Antibody substitutions at the surface of FlbT

The target is FlbT, a repressor of flagellar biosynthesis from Pseudomonadota. The site of interest spans strands, helices and loops, and mixes charged side chains with hydrophobic ones.

Target sequence: MGMGGGLKITLRAGERIFVNGGVLKVDRKVSIELMNDVIFLLEQHVMKPEETTTPLRQLYFMVQMMLMDPALHMKARTMAKESVANLLASVSDGRILQGLMEVSGLLDTDRPFEALKKVRMLLPLEASSAKTHEPSKEVA

Starting antibody Fv: VH: QVQLVQSGAEVKKPGASVKVSCKASGYTFTFHPMNWVRQAPGQGLEWMGDIKLKSGVAQYDKKFQGRVTMTRDTSISTAYMELSRLRSDDTAVYYCARDDDGDFRNFGFDVWGQGTTVTVSS VL: DIQMTQSPSFLSASVGDRVTITCRASQGDDKSLAWYQQKPEKAPKRLIYAASKLQSGVPSRFSGSGSGTEFTLTISSLQPEDFATYYCQQDFLEGITFGQGTKLEIK

The two are predicted to dock like this:
């Protein structure tokens, strides 16, 4: 997959990183190098439950759970696919619709890291749409 | 549209403090650490520190440790930088800049505020 | 003590010239290197990230290369709008460090 040197990430004291379902915490500032292409999530990109205030944020959280907890992977995938289906039936913004179709395909082929990145790109579009339109209230 | 809009110019006397604000819009505020960078007249860019907006935990360059405080209010998507015990050599333009989190990796600063001029004179 | 040293500090060139700016780091092999362009009284604008990746919307005459402790920004055919100050930047364990800048002036 990847070629050449790895990606270097600087972590600060107390910061966590999620790699392939494992969670690492550092006790001091360090630089780590990802020597190959791996699935990872920085703590700052972890959405907290109290932040899931919109349908796309809820989808983000479900896909996030696929990455963070291997035991919940299949359950979270099922929930995320249901959420995408409900959103496809209810949102009207064409760019969000197209992005959700891509997310659906990524979930179908079990590519949650790429799906999470795609949902992240949709979040700003939802905020813009909220100023002119209300999102659907059909998703719990 | 991703935007960072900073507060207006400030004139201060030596020994005072200044607090500059940086209001973010168009993106998920807490996903991107906020950096503060200053530039004295005719000089280069100087990194002062950053704040992780989700936790509120800041890191400061040692040159500013003890004089700078970086905070945020997530409810209004606004970051703040306060510099105390001002000296004439603190006269500079102060920028906020967000970390790029493309592919969930930090690759420098992709969006900058317009800058806030702080003049320290007696 | 972490340092980024740019060379040259000043450069005079003509439209159409090929221009090369070098950034040398006191520590090697950090992948977070970025290049910025700054015009007078404006905020910096990122040109290159991850040492060699071109920012969207930046003309292809700009390119970046290098690894380890030495990195290069190249402008293949200088245009009138390219006269500005250029900065490199890298994320180090001790924090973010900028080079001192390279001012590119019209000859």
């Amino acid at each position: 997959m990847g070629m050449g040197g790895g990606l270097k990430i600087t972590l600060r004291a107390g910061e966590r990183i999620f790699v392939n379902g494992g969670v690492l915490k550092v006790d001091r500032k360090v630089s780590i190098e990802l020597m190959n292409d791996v699935i990872f999530l920085l703590e700052q990109h972890v959405m907290k439950p109290e932040e899931t205030t919109t349908p796309l944020r809820q989808l983000y959280f479900m896909v996030q759970m696929m990455l963070m907890d291997p035991a919940l992977h299949m359950k979270a995938r099922t929930m995320a696919k249901e959420s995408v289906a409900n959103l496809l039936a209810s949102v009207s913004d064409g760019r969000i619709l197209q992005g959700l179709m891509e997310v659906s395909g990524l979930l179908d082929t079990d590519r949650p890291f790429e799906a999470l990145k795609k949902v992240r790109m949709l979040l700003p579009l939802e905020a813009s749409s909220a100023k002119t339109h209300e999102p659907s209230k059909e998703v719990a | 549209q991703v935007q960072l809009v900073q507060s207006g110019a400030e004139v201060k006397k030596p020994g005072a403090s200044v607090k500059v604000s940086c209001k973010a819009s168009g993106y998920t505020f807490t996903f991107h650490p906020m950096n503060w960078v200053r530039q004295a007249p005719g000089q280069g860019l100087e990194w002062m520190g950053d704040i992780k907006l989700k936790s509120g935990v800041a890191q400061y360059d040692k040159k500013f440790q003890g004089r700078v405080t970086m905070t945020r209010d997530t409810s209004i998507s606004t970051a703040y930088m306060e510099l105390s015990r001002l000296r004439s050599d603190d006269t500079a333009v102060y920028y906020c800049a967000r970390d790029d989190d493309g592919d969930f990796r930090n690759f420098g600063f992709d969006v900058w505020g317009q800058g806030t001029t702080v003049t320290v004179s007696s | 003590d972490i340092q980024m040293t740019q060379s040259p500090s000043f450069l005079s060139a003509s439209v159409g010239d090929r221009v090369t700016i070098t950034c040398r780091a006191s520590q090697g092999d950090d992948k977070s290197l970025a290049w910025y362009q700054q015009k007078p009284e404006k905020a910096p604008k990122r040109l290159i990230y991850a040492a060699s990746k071109l920012q969207s919307g930046v003309p292809s005459r700009f390119s970046g290369s290098g690894s380890g402790t030495e990195f290069t920004l190249t402008i293949s055919s200088l245009q009138p709008e390219d006269f500005a100050t250029y900065y490199c930047q890298q994320d180090f364990l001790e924090g973010i460090t900028f080079g001192q800048g390279t001012k590119l002036e019209i000859k």

Nothing here is measured, as all structures and effects on binding are a model's predictions. Antibody residues are marked HC (heavy chain) or LC (light chain) and numbered sequentially along each chain; unmarked residues belong to FlbT.

What does HC D50->E + HC F104->M + HC F107->W + LC E94->L do to the starting design?

Result: A large predicted loss. Originally, HC D50 forms a salt bridge with R12, and HC F104 rests against a patch including H45, F113 and K117. The mutant cannot be placed reliably on the target, so contacts cannot identify the cause.

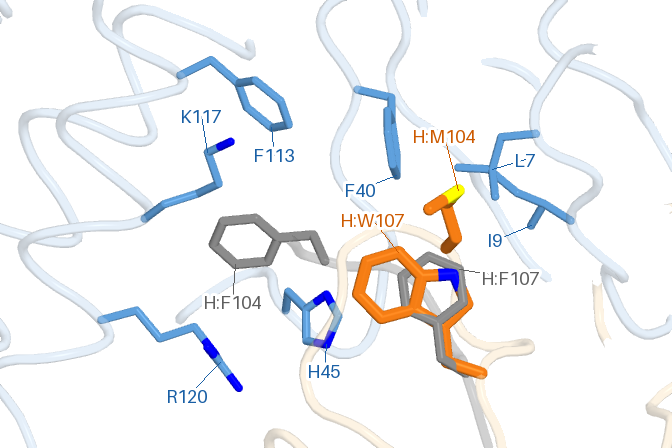
HC F104->M + HC F107->W are overlaid on the earlier pose near F40, H45 and F113, with old side chains gray, new ones orange and target residues blue. Each close-up shows one of several predicted models, with close polar atoms joined by dashes; the text goes by what most predictions agree on, which may be fewer bonds.

How does HC D101->N + LC D91->S compare with the start?

Result: It is less likely to bind, by the model. HC N101 keeps the backbone hydrogen bond to R120 and gains a hydrogen bond to H45, but its neutral amide cannot keep the R120 salt bridge. That may matter, although LC S91 also loses a faint contact with T10.

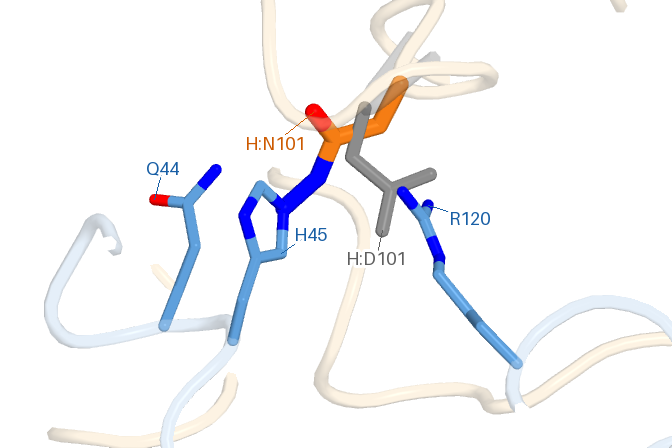
HC D101->N is shown with Q44, H45 and R120.

What follows from LC D29->N + LC L93->R?

Result: The predicted effect is negative. LC L93 lies against K29 and V30, with a backbone hydrogen bond to K29, whereas arginine only grazes K29, perhaps because like charges repel. LC position 29 brushes K8 either way.

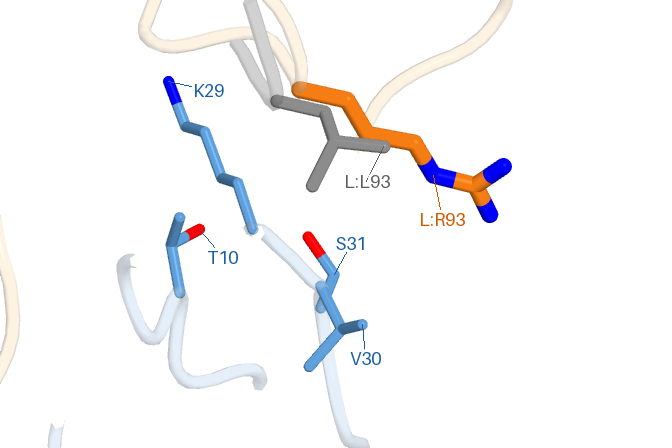
LC L93->R is shown with K29 and V30.

How does the mutant HC P33->A + HC K52->M fare?

Result: It is computed to be favorable and becomes the best design so far. Methionine gives up the lysine's salt bridge to E15 but still touches that residue, and it removes a positive charge beside R12. HC A33 has less contact with Q44 than proline does, while HC F31 gains a backbone hydrogen bond to Q44. Either reduced repulsion or a freer backbone could contribute.

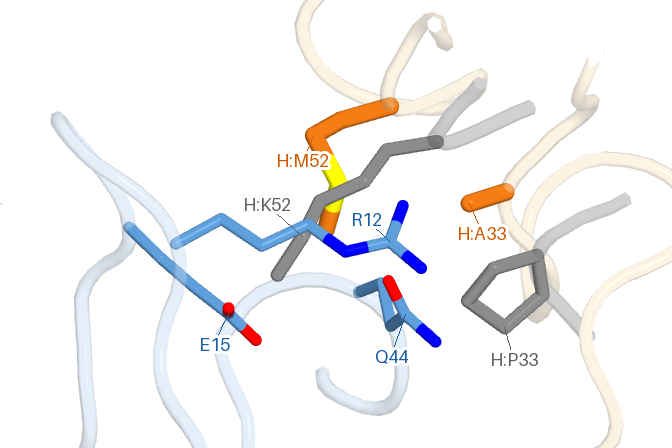
HC K52->M + HC P33->A are shown with R12, E15 and Q44.

With that pair carried forward, what does HC F31->Y + HC Q59->R do?

Result: It is predicted to be strongly deleterious, leaving no dependable pose. HC F31 sits among H45, M47, Y60, R120 and L123, where an added hydroxyl may not fit. HC Q59 lies against R12, which could repel an arginine.

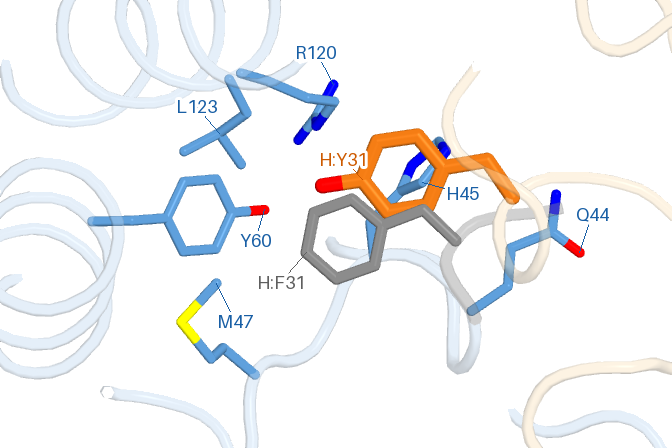
HC F31->Y is shown with H45, M47, Y60, R120 and L123.

What is the effect of HC Y27->W + HC N35->F?

Result: It is predicted to be neutral and is not kept. A glancing contact between HC position 27 and P124 disappears, HC F35 just reaches R12, and HC M52 shifts from E15 to Q44. Both substituted positions appear peripheral.

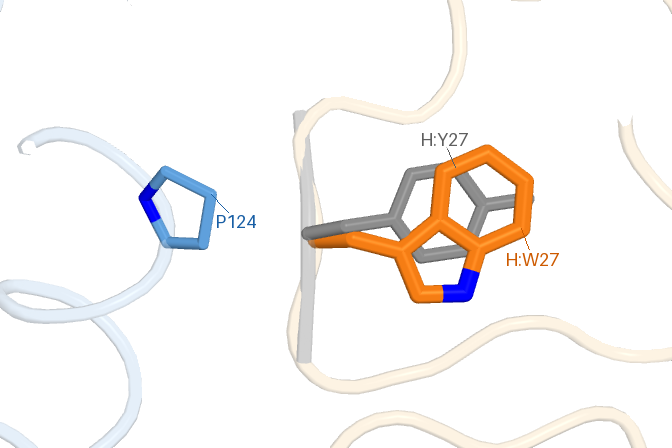
HC Y27->W is shown with P124.

What about HC T28->I + HC R105->I + HC N106->T + HC F107->R?

Result: By the model, this mutant is about as likely to bind, so the best design so far stands. HC I28 settles against R57 and L123, HC I105 meets L7, and HC D101 regains a salt bridge to R120. HC F31 loses its L123 contact, possibly offsetting these additions. The other new side chains make no lasting contact.

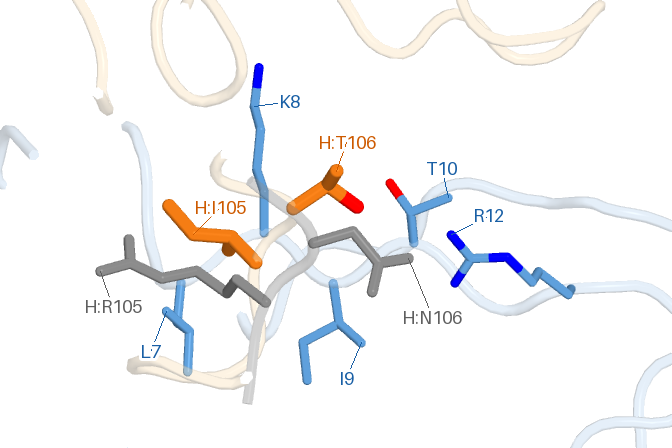
HC R105->I + HC N106->T are shown with L7, I9 and T10.

How does HC M52->R + HC F104->Y compare?

Result: There is no clear predicted gain or loss, and neither substitution is retained. HC R52 pairs with E15 but brings positive charge back beside R12, effects that may cancel. HC F104 has no stable contact in the best design so far, while tyrosine reaches I9, L11, L42 and Q44, without net benefit in this pairing.

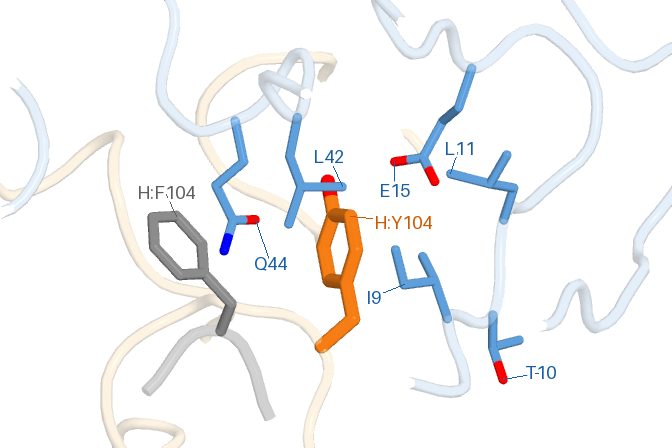
HC F104->Y is shown with I9, L11, L42 and Q44, with the earlier antibody overlaid on the new pose.

What happens with HC D99->E + HC F104->D?

Result: The predicted effect is positive, making this the best design so far. HC position 99 forms a salt bridge with R12 before and after, and neither residue at HC position 104 holds a consistent contact. These contacts do not explain the gain.

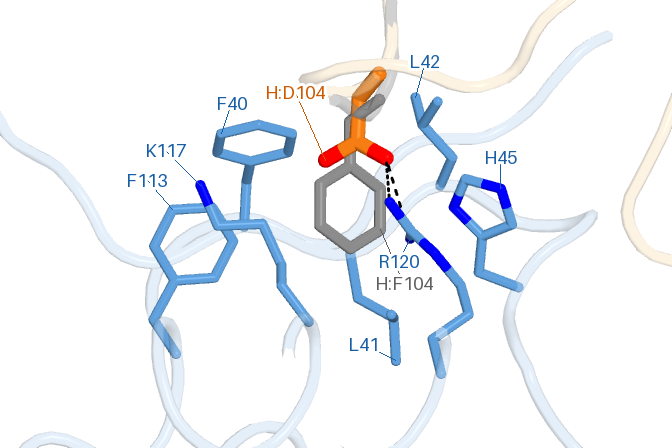
HC F104->D is shown with F40, H45, K117 and R120.

On that background, how does HC D101->Y + LC F92->W fare?

Result: It is computed to be unfavorable. HC D101 here holds R120 through a salt bridge and a backbone hydrogen bond; tyrosine instead hydrogen-bonds to R12 and leans on Q44. LC W92 loses a backbone hydrogen bond to K29, and LC L93 loses its packing there. Disengaging from either basic residue could be responsible.

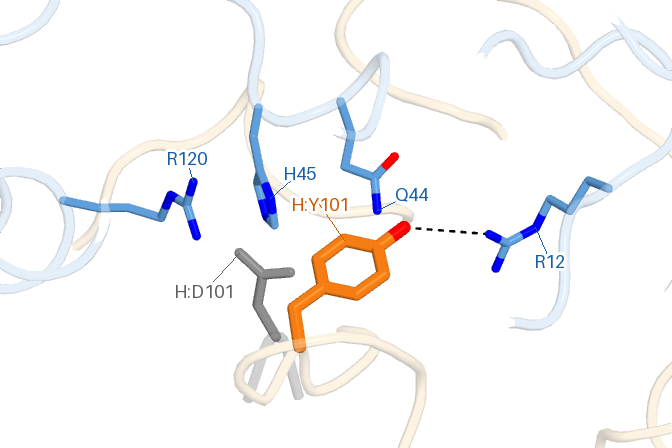
HC D101->Y is shown with R12, Q44, H45 and R120.

What does HC F31->T + HC V57->W do?

Result: The mutant is far less likely to bind, by the model, which finds no reliable placement for it. Threonine is probably too small to span H45, M47, Y60, R120 and L123 as phenylalanine does. Tryptophan may also crowd the spot where HC V57 skims A13.

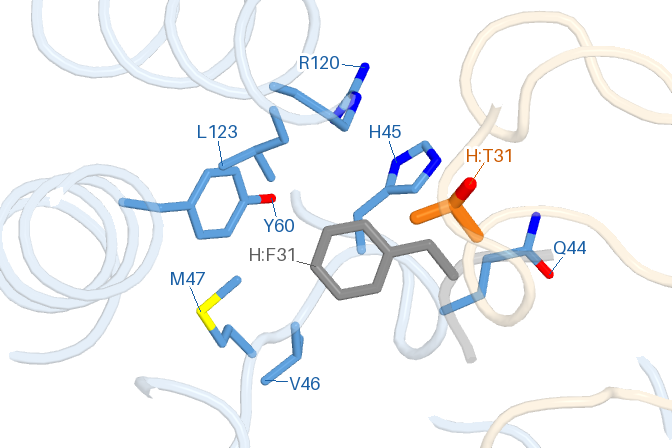
HC F31->T is shown with H45, M47, Y60, R120 and L123.

What comes of HC R105->H + HC N106->I + HC G108->T + LC D30->S?

Result: A predicted gain, and all four substitutions join the best design so far. Where HC R105 only brushes K8, histidine nestles against I9, L11 and L42 and hydrogen-bonds to E15. A compact polar ring plausibly suits this hydrophobic patch with an acidic edge. The other new residues make no regular contact but may reshape the loops, since HC F107 now meets T10, HC D50 adds packing against R12, and HC D101 gains a backbone hydrogen bond to H45.

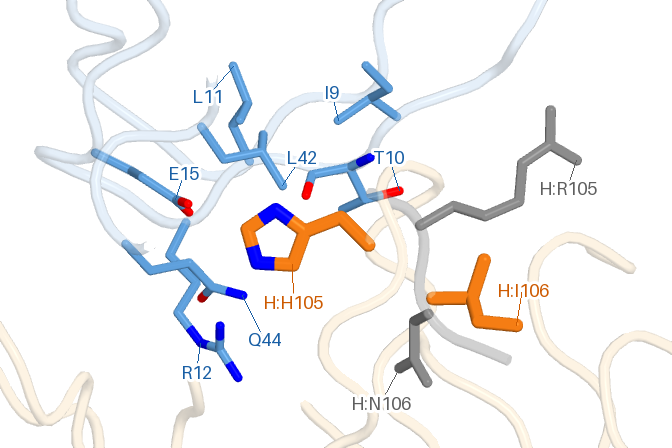
HC R105->H + HC N106->I are shown with I9, L11, E15 and L42.

From there, what is the effect of HC F31->L + LC K31->E?

Result: The predicted effect is strongly negative. Leucine keeps H45 and R120 but loses M47, Y60, L123 and the backbone bond to Q44, suggesting that hydrophobicity cannot replace the ring's breadth. LC position 31 has only marginal contact with K8 either way, though its charge reversal may contribute.

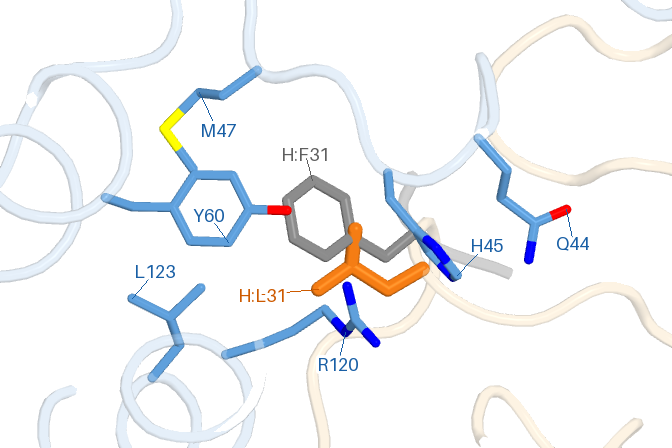
HC F31->L is shown with H45, M47, Y60, R120 and L123.

How does HC T28->W + HC H105->Y turn out?

Result: It is computed to be highly unfavorable. The pose shifts, and HC Y105 lies against L7, F40 and L42 without the E15 hydrogen bond. HC W28 covers M47, R57 and L123, while HC F31 loses M47 and HC T30 loses its hydrogen bond to E51. The larger rings seem to win contacts by displacing better ones.

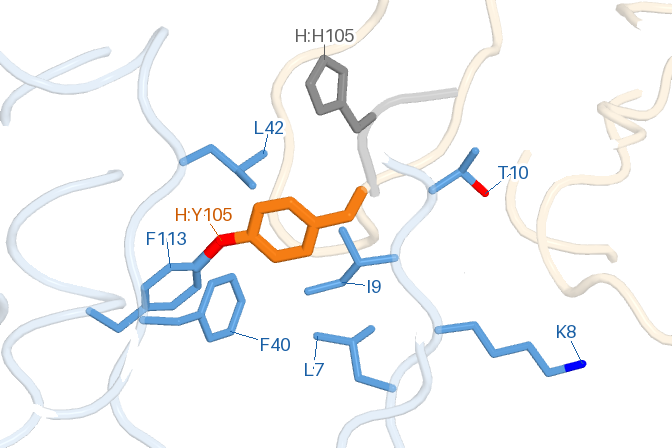
HC H105->Y is shown with L7, F40 and L42.

What changes with HC Q59->D + HC D104->Y?

Result: The predicted effect is negligible, and the mutant is set aside. Tyrosine lies against L7, I9 and F40, where aspartate hardly reaches the target. However, HC D59 loses the R12 contact despite its complementary charge, and HC H105 loses I9, so the changes may balance.

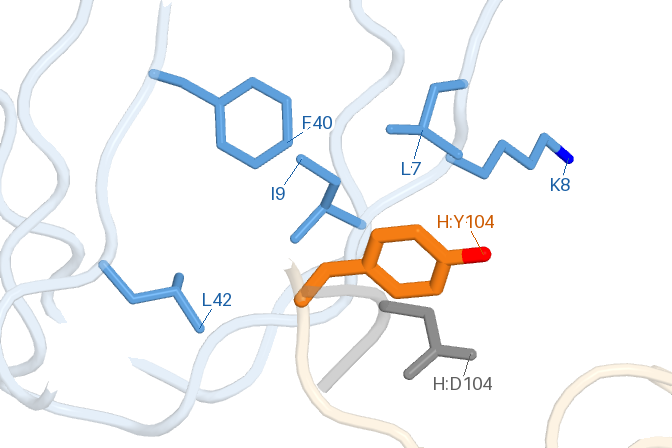
HC D104->Y is shown with L7, I9 and F40.

And HC K54->N + HC D104->W?

Result: This pair is predicted to be neutral and is not adopted. Asparagine gives up the E51 salt bridge but keeps the Q44 contact and the hydrogen bond to the V46 backbone. Tryptophan's contacts with L7 and I9, or a restored salt bridge between HC D101 and R120, may compensate.

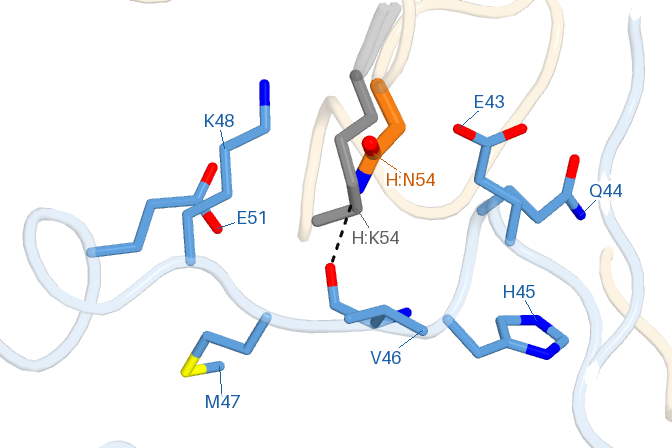
HC K54->N is shown with Q44, V46, K48 and E51.

How does HC T30->S + HC D50->W + HC D104->Q + HC H105->L fare?

Result: A large predicted loss, with no trustworthy pose to interpret. Tryptophan cannot reproduce the salt bridge from HC D50 to R12, nor leucine the hydrogen bond from HC H105 to E15. Both are plausible causes, but neither is isolated.

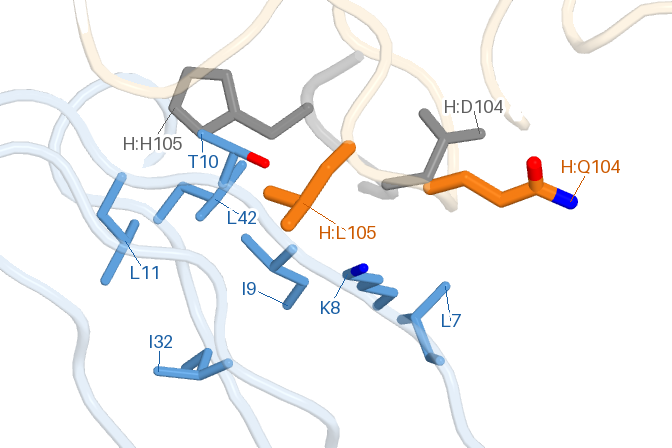
HC H105->L + HC D104->Q are overlaid on the earlier pose near L7, I9, L11 and L42.

The best design overall carries HC P33->A + HC K52->M + HC D99->E + HC F104->D + HC R105->H + HC N106->I + HC G108->T + LC D30->S. By the model, it is far more likely to bind than the start, and its interface is predicted with confidence.

Final sequence: VH: QVQLVQSGAEVKKPGASVKVSCKASGYTFTFHAMNWVRQAPGQGLEWMGDIMLKSGVAQYDKKFQGRVTMTRDTSISTAYMELSRLRSDDTAVYYCAREDDGDDHIFTFDVWGQGTTVTVSS VL: DIQMTQSPSFLSASVGDRVTITCRASQGDSKSLAWYQQKPEKAPKRLIYAASKLQSGVPSRFSGSGSGTEFTLTISSLQPEDFATYYCQQDFLEGITFGQGTKLEIK

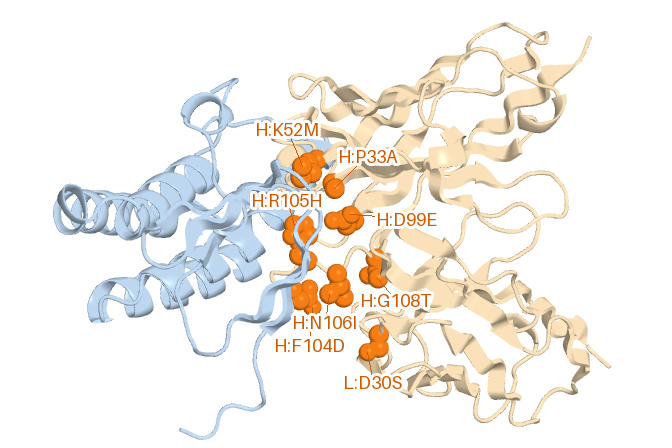
The final complex is shown with FlbT pale blue, the antibody pale orange and the substituted side chains as orange spheres.

The predictions favor phenylalanine at HC position 31, against H45, M47, Y60, R120 and L123, and histidine at HC position 105, joining I9, L11 and L42 to E15. They also favor acids facing the target's basic residues: HC D50 and HC E99 at R12, HC D103 at K117 and R120, and LC D91 at K29. Backbone hydrogen bonds from HC D101 to H45 and from LC F92 to K29 support these contacts, as does LC L93 lying against K29. HC T30 and HC K54 supply polar partners for E51, while uncharged HC M52 fits beside R12 and E15.

HC positions 52, 54 and 104 appear more tolerant, although extra aromatic contact at the last brings no net predicted gain in the mutants tried. The predictions argue against replacing HC F31, HC D50 or HC D101, exchanging HC H105 for tyrosine or leucine, and placing arginine at HC position 59 or LC position 93. Because every mutant combines substitutions, each of these single-position lessons remains an inference.